Mutating an antibody against a carboxymuconolactone decarboxylase-like protein

The antibody covers a mostly helical surface, with adjoining loops, on a carboxymuconolactone decarboxylase-like domain-containing protein from Hyphomicrobiales. All structures and effects here come from computation, not measurement.

Target: MEPVNMAIDLSNSPSIQLRAVNKEAGESFRAMRQAVMSAGPLDGRTCELIVLSSLASTGLELSFKVHALKARKAGIDKAALQHAVLVTLGAATVIMRITEALRWLEEVEAEFAHVADEG

Starting antibody Fv: VH: EVQLVESGGGLVQPGGSLRLSCAASGFTNDFYFIHWVRQAPGKGLEWVASIRMDGSYTSYADSVKGRFTISADTSKNTAYLQMNSLRAEDTAVYYCARQDLRSPGYDPSYIKDALDYWGQGTLVTVSS VL: DIQMTQSPSSLSASVGDRVTITCRASQSILIFLAWYQQKPGKAPKLLIYSFSNLQSGVPSRFSGSRSGTDFTLTISSLQPEDFATYYCQQSYRRRYTFGQGTKVEIK

Co-folded model of the target and the binder:
């Protein structure tokens, strides 16, 4: 088994590809995402956890790991991320998808094991 | 219009204390860090401390741990830097800056961990 | 802490020149590098985030690239308003660190 690797390759990301085809479409997509994340009364932490839960349920590994990394860097604790992954178990998401996302979260945490600067 | 305004700088003797303020206005988003970044005269930028604006998460540079305390008053959209036991090497312009924490989705190229808004700075001089 | 080493420390260039500034991280920082421009007496201004994304309002003559832990800021055709000091900054760890700066001066 190869060690867990969180290498992120941005040379051909979907956003770069969209912008290369049409600059305005790429910029409009970025603006729409920003607007959606602030569109209502839910606080920013709540919105980020909802997005993470959806990524876990849909099985989007790269997007899940990147979002989880972002959330940890934003100071959202590991237990909150675990709870966001668990919350749809048995309601909308089968156990295999949930345990897969929990494994992805452990991989992210292993990279950031030394990130917790209490200050 | 988005603004960050620092205040509270001044002249202080070594061992003294000052409290800096960073007032934020015009932000439509409530999920961000405020950072303090300082610049000694003729020198580069040095990160000092950060806080998530709900007050629940802080971090500090090793050079200021135990002497500086960052805090936030979310009702006023204001962050504070309490600086105690000041030393001559703390002399600098102190900037506050924002890091937006909302994710634009699953595309890693849109992660914006950078400091996208800066105040104009407030000068702290530590001199006997 | 992650050290960010910029080169050169200063350079002289003429309007219209292509300028390249390099920043090396002491360990992997993935994509999490930003570039800032600072003019005398002013606050820094964000140019590029996530190593290659232009901040809104930044001219297209600015670009960023990455090869491993080596990052490059390029100004394709230097303009009079581009004479300033440039800083790189890693945002991979919460304890941010900046490069020492590169001063770009008129020749």
């Amino acid at each position: 088994m190869e060690p867990v690797n969180m290498a992120i390759d941005l040379s051909n990301s979907p956003s770069i590809q969209l912008r290369a085809v049409n600059k305005e479409a790429g910029e409009s997509f970025r603006a729409m995402r920003q607007a959606v994340m602030s569109a209502g009364p839910l606080d920013g932490r709540t919105c980020e956890l909802i997005v993470l839960s959806s990524l876990a349920s849909t099985g989007l590994e790269l997007s899940f790991k990147v979002h989880a990394l972002k959330a940890r860097k934003a100071g959202i604790d590991k237990a909150a991320l675990q709870h966001a992954v668990l919350v749809t178990l048995g309601a909308a998401t089968v156990i295999m998808r949930i345990t897969e996302a929990l494994r992805w979260l452990e991989e992210v945490e292993a990279e950031f094991a030394h990130v917790a600067d209490e200050g | 219009e988005v603004q960050l305004v620092e205040s509270g700088g001044g002249l202080v003797q070594p061992g003294g204390s000052l409290r800096l303020s960073c007032a934020a206005s015009g932000f439509t988003n409530d999920f961000y860090f405020i950072h303090w970044v300082r610049q000694a005269p003729g020198k580069g930028l040095e990160w000092v401390a950060s806080i998530r604006m709900d007050g629940s998460y802080t971090s500090y540079a090793d050079s200021v741990k135990g002497r500086f305390t960052i805090s936030a008053d979310t009702s006023k959209n204001t962050a504070y830097l309490q600086m105690n036991s000041l030393r001559a090497e703390d002399t600098a312009v102190y900037y506050c800056a924002r890091q937006d924490l909302r994710s634009p989705g699953y595309d890693p190229s849109y992660i914006k961990d950078a400091l996208d808004y800066w105040g104009q700075g407030t000068l702290v001089t530590v001199s006997s | 802490d992650i050290q960010m080493t910029q080169s050169p420390s200063s350079l002289s260039a003429s309007v219209g020149d292509r300028v390249t500034i390099t920043c090396r991280a002491s360990q992997s920082i993935l994509i999490f590098l930003a570039w800032y421009q600072q003019k005398p007496g002013k606050a820094p201004k964000l140019l590029i985030y996530s190593f290659s994304n232009l901040q809104s309002g930044v001219p297209s003559r600015f670009s960023g690239s990455r090869s491993g832990t080596d990052f490059t800021l390029t100004i394709s055709s230097l303009q009079p308003e581009d004479f300033a000091t440039y800083y790189c900054q890693q945002s991979y760890r919460r304890r941010y660190t900046f490069g020492q700066g590169t001063k770009v001066e008129i020749k």

Numbering is sequential along each chain, and antibody residues are marked heavy or light. The parent sequence is the best design so far.

Problem. Heavy aspartate 113, in CDR-H3, forms salt bridges with target Lys70 and Lys73. Which is predicted to bind more strongly, the parent sequence or a mutant changing it to glutamine?

Solution. The parent, by far. The mutant has no reliable pose, so the cause is uncertain, though lost charge pairing may matter in this parent.

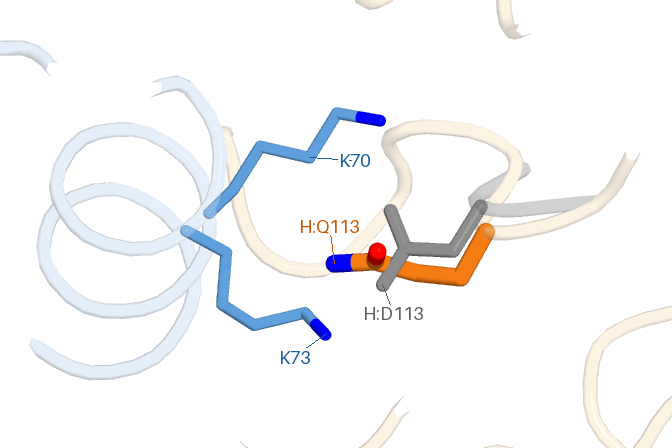
Heavy aspartate 113 to glutamine near target Lys70 and Lys73, with the old side chain gray, the new orange and the target blue. Dashes in these pictures mark polar contacts in a single prediction; only those that persist from model to model count as bonds in the text.

Problem. In CDR-H3, heavy Pro104 contacts target Arg33, and heavy Lys112 grazes Lys70. Does changing proline 104 to tyrosine and lysine 112 to tryptophan cost any binding?

Solution. No, predicted binding improves, and this becomes the parent. Tyr104 lies against target Arg33 and Gln34, hydrogen bonding to the latter, while Trp112 rests on Lys70. The rings plausibly cover these long side chains better, but neither earns sole credit.

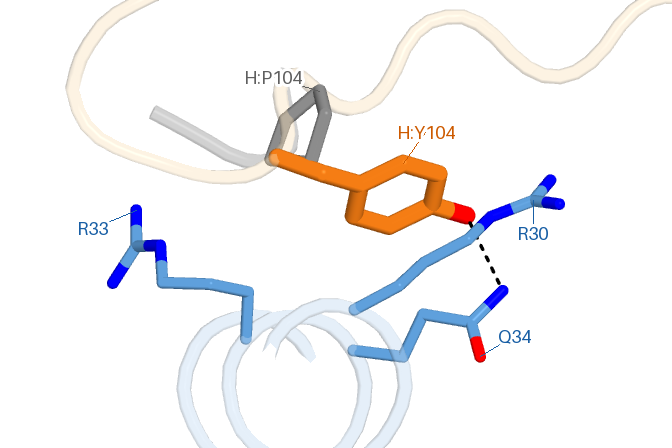
Heavy proline 104 to tyrosine, with target Arg30, Arg33 and Gln34.

Problem. Heavy Asp30 in CDR-H1 touches target Asp43 and hydrogen bonds to Gly44's backbone; heavy Ser103 bonds to Glu48 and His67. True or false: aspartate 30 to methionine with serine 103 to glutamine changes binding very little.

Solution. False; predicted binding deteriorates. Gln103 keeps its bonds and adds contacts, but Met30 has no steady partner and heavy Arg102 loses its bond to target Ser38. Either mutation could be responsible.

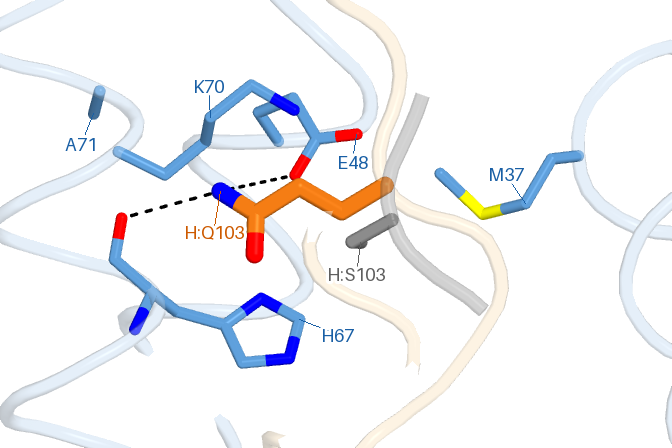
Heavy serine 103 to glutamine, with target Glu48, His67 and Lys70.

Problem. Heavy Ser109, light Leu30 and light Gln55 only brush target Ser13, Glu111 and Arg30, respectively. What are serine 109 to tryptophan, leucine 30 to threonine and glutamine 55 to tyrosine together likely to do?

Solution. Likely nothing, so the parent stays. Trp109 reaches target Arg19 and Arg30, while neither light-chain replacement makes lasting contact. A lost bond between heavy Gly105 and target His67 may offset any gain.

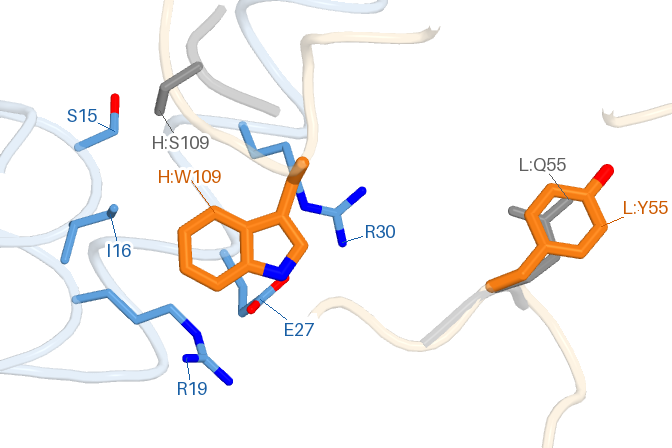
Heavy serine 109 to tryptophan and light glutamine 55 to tyrosine, with target Arg19 and Arg30.

Problem. Heavy Tyr106 has a backbone hydrogen bond to target Ser63. Would tyrosine 106 to glutamate make binding worse or better?

Solution. Neither, as modelled, and the parent stays. Glu106 only skims target Ser63 and His67, suggesting that the ring contributes little here.

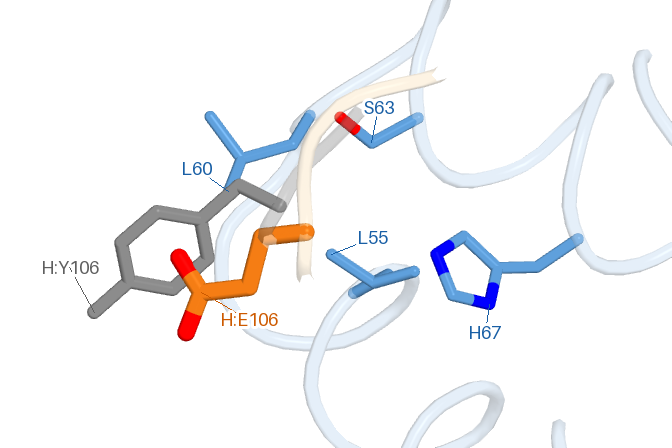
Heavy tyrosine 106 to glutamate, with target Ser63 and His67.

Problem. Consider heavy aspartate 113 to lysine, replacing a salt bridge partner of target Lys73. Does it raise, lower or preserve binding?

Solution. It preserves predicted binding and is not adopted. Lys113 makes no steady contact, so the bridge seems dispensable in this parent. The contacts do not explain why glutamine fared so badly in the starting sequence.

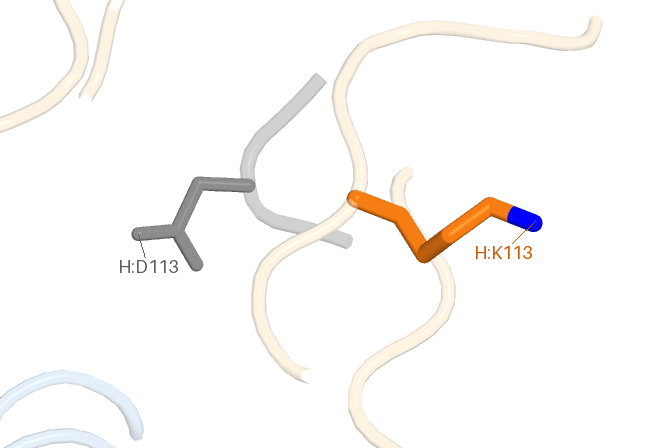
Heavy aspartate 113 to lysine, with no target residue near enough to draw.

Problem. Heavy Ile111 has no stable target contact. Rank isoleucine 111 to phenylalanine against the parent: which binds more strongly?

Solution. They look equivalent in the prediction, so the parent stays. Phe111 meets target Val66, Leu69 and Lys70, but heavy Trp112 shifts from Lys70 to Arg30, perhaps trading one contact for another.

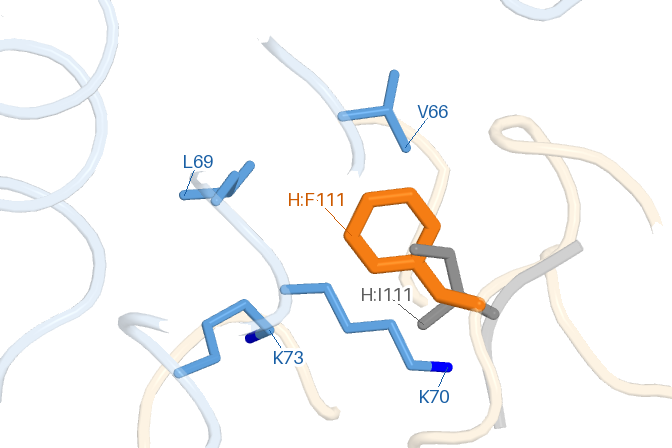
Heavy isoleucine 111 to phenylalanine, with target Val66, Leu69 and Lys70.

Problem. Heavy Phe31 sits against target Gly44, Arg45, Glu48 and Ile76, heavy Tyr106 bonds to Ser63, and light Arg94 grazes Val115 and Glu118. Does combining phenylalanine 31 to glycine, tyrosine 106 to arginine and arginine 94 to glutamate cost binding?

Solution. Yes, predicted binding falls sharply, and no trustworthy pose emerges. Removing the well-packed phenylalanine is a plausible cause, but the three mutations cannot be separated.

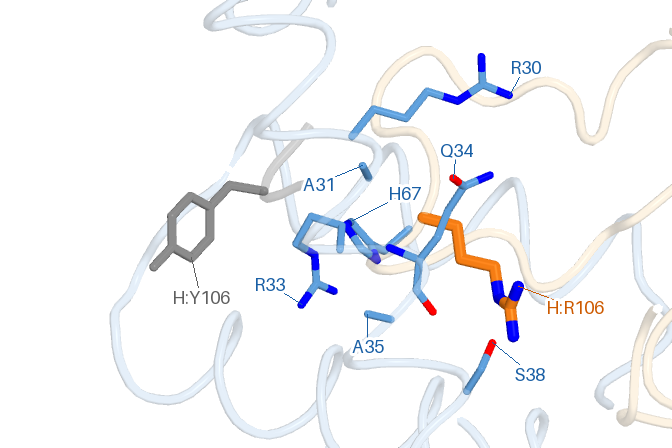
Heavy tyrosine 106 to arginine, overlaid near target Arg30, Arg33 and Gln34.

Problem. Heavy Phe33 in CDR-H1 lightly touches target Lys73 and Ala74. True or false: phenylalanine 33 to serine changes binding very little.

Solution. True, as computed, and the parent stays. Ser33 holds no steady contact, suggesting that this ring is peripheral.

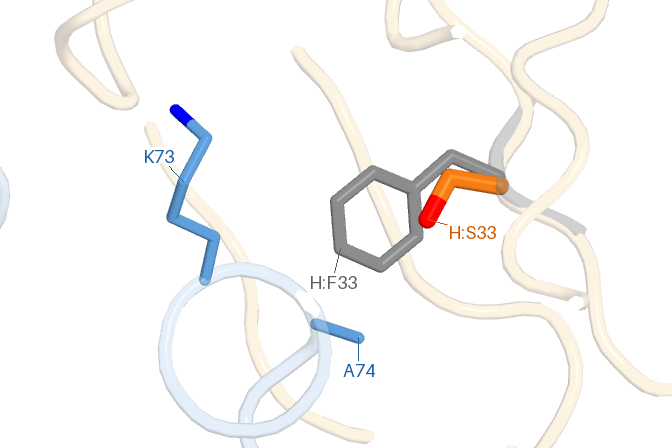
Heavy phenylalanine 33 to serine, with target Lys73 and Ala74.

Problem. Heavy Phe31 still rests on the target patch around Gly44 and Ile76, with light Arg94 skimming Val115 and Glu118. What is phenylalanine 31 to glutamine plus arginine 94 to tyrosine likely to do?

Solution. Likely diminish binding greatly; the pose is again unreliable. Both mutants altering these two positions fare badly. The heavy phenylalanine's closer packing makes it the stronger suspect, though the light arginine is not excluded.

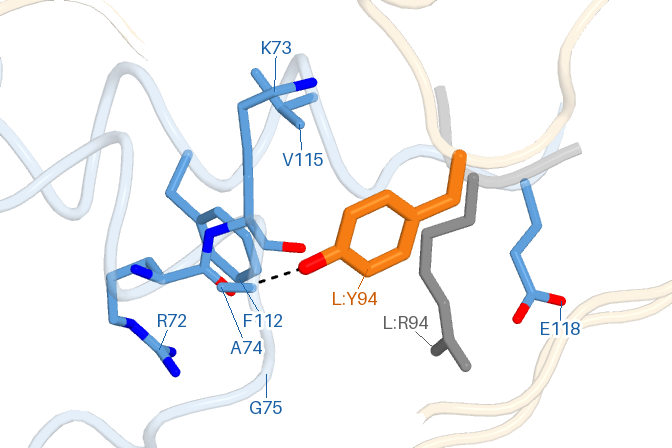
Light arginine 94 to tyrosine, with target Lys73, Val115 and Glu118.

Problem. Heavy Arg102 touches target Met37 and hydrogen bonds to Ser38. Would arginine 102 to leucine make binding worse or better?

Solution. Better in the prediction, and this mutant becomes the parent. Leu102 nestles against target Met37, Gly44 and Glu48. A compact nonpolar side chain probably suits the methionine and glycine surface better than a long, charged one.

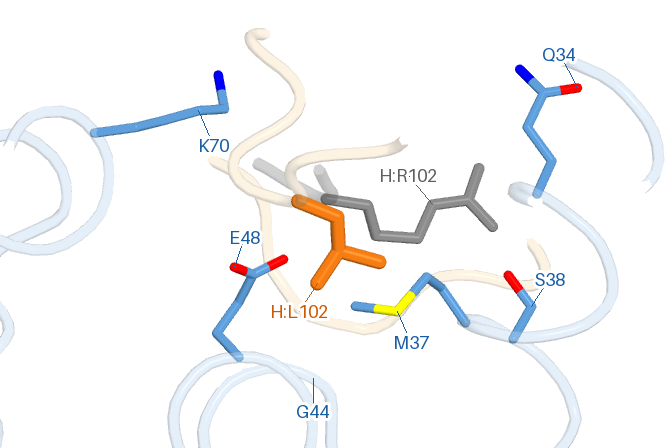
Heavy arginine 102 to leucine, with target Met37, Ser38, Gly44 and Glu48.

Problem. Consider heavy aspartate 100 to glutamate, where the backbone hydrogen bonds to target Lys70. Does it raise, lower or preserve binding?

Solution. It lowers predicted binding. Glu100 hardly reaches Lys70, and heavy Asp30 loses hold of target Asp43 and Gly44. With charge unchanged, the extra length may be unsettling the loops.

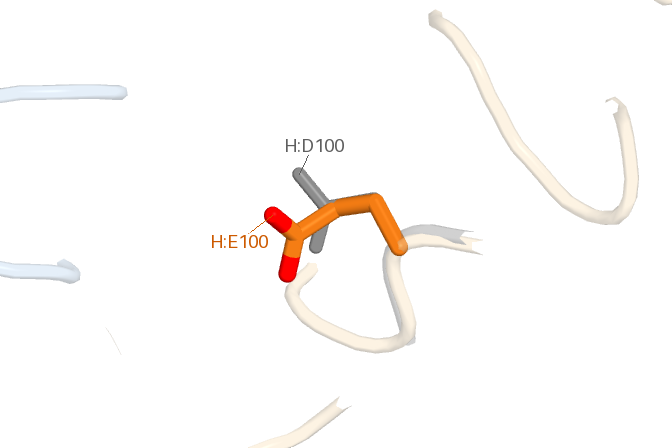
Heavy aspartate 100 to glutamate, with no target residue near enough to draw.

Problem. Heavy Tyr110 lies on target Arg30, heavy Ile111 brushes Lys70, and light Ile31 touches Leu10. Which binds more strongly, the parent or a mutant with tyrosine 110 to glutamate, isoleucine 111 to leucine and isoleucine 31 to leucine?

Solution. The mutant is predicted stronger and becomes the parent. Glu110 forms a salt bridge with target Arg30, Leu111 meets Val66 and Leu69, and light Leu31 stays on Leu10. Charge pairing and nonpolar packing may both help, though no mutation is tested alone.

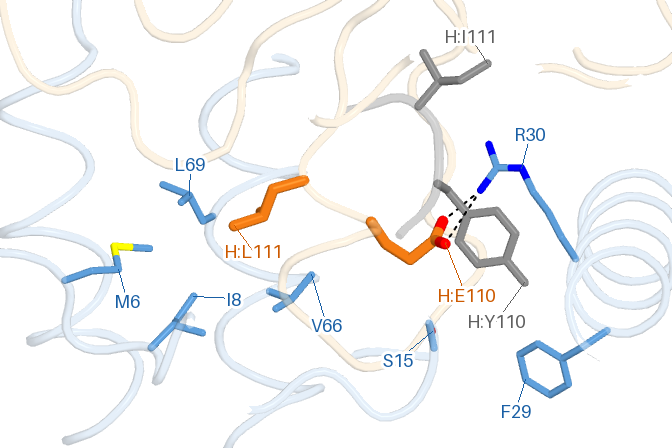
Heavy tyrosine 110 to glutamate and isoleucine 111 to leucine, with target Arg30, Val66 and Leu69.

Problem. Heavy Trp112 has a backbone bond to target Lys70, and light Phe32 rests on Lys73. Does tryptophan 112 to lysine with phenylalanine 32 to tryptophan cost binding?

Solution. Yes, predicted binding drops, so the parent stays. Light Trp32 adds contact with target Leu69, but heavy Lys112 scarcely meets Lys70. Lysine may suit this positive patch poorly, though either mutation could be at fault.

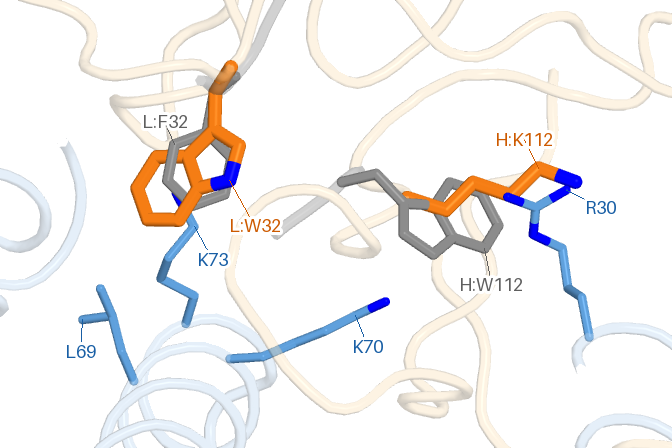
Light phenylalanine 32 to tryptophan and heavy tryptophan 112 to lysine, with target Leu69, Lys70 and Lys73.

The best design carries heavy Leu102, Tyr104, Glu110, Leu111 and Trp112 with light Leu31, and is predicted to bind far better than the start.

Final sequence: VH: EVQLVESGGGLVQPGGSLRLSCAASGFTNDFYFIHWVRQAPGKGLEWVASIRMDGSYTSYADSVKGRFTISADTSKNTAYLQMNSLRAEDTAVYYCARQDLLSYGYDPSELWDALDYWGQGTLVTVSS VL: DIQMTQSPSSLSASVGDRVTITCRASQSILLFLAWYQQKPGKAPKLLIYSFSNLQSGVPSRFSGSRSGTDFTLTISSLQPEDFATYYCQQSYRRRYTFGQGTKVEIK

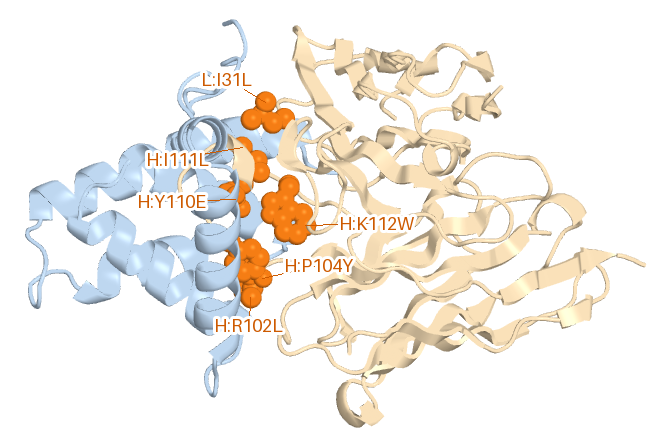
The final complex, with the target pale blue, the antibody pale orange and mutated side chains as orange spheres.

The predictions favor an interface carried largely by CDR-H3. The clearest preference is leucine at heavy 102, against target Met37. Favored in combination are aromatics at heavy 104 and 112, near target Arg33 and Lys70, an acid at heavy 110 facing Arg30, and leucines at heavy 111 and light 31 on nonpolar patches. The predictions also favor keeping heavy Phe31 with light Arg94, and aspartate at heavy 113, where results are mixed. Heavy 33 and 106 tolerate the single polar replacements tried. The computed results argue against lengthening heavy Asp100, pairing heavy Met30 with Gln103, or pairing heavy Lys112 with light Trp32, and extra contacts alone do not promise a gain.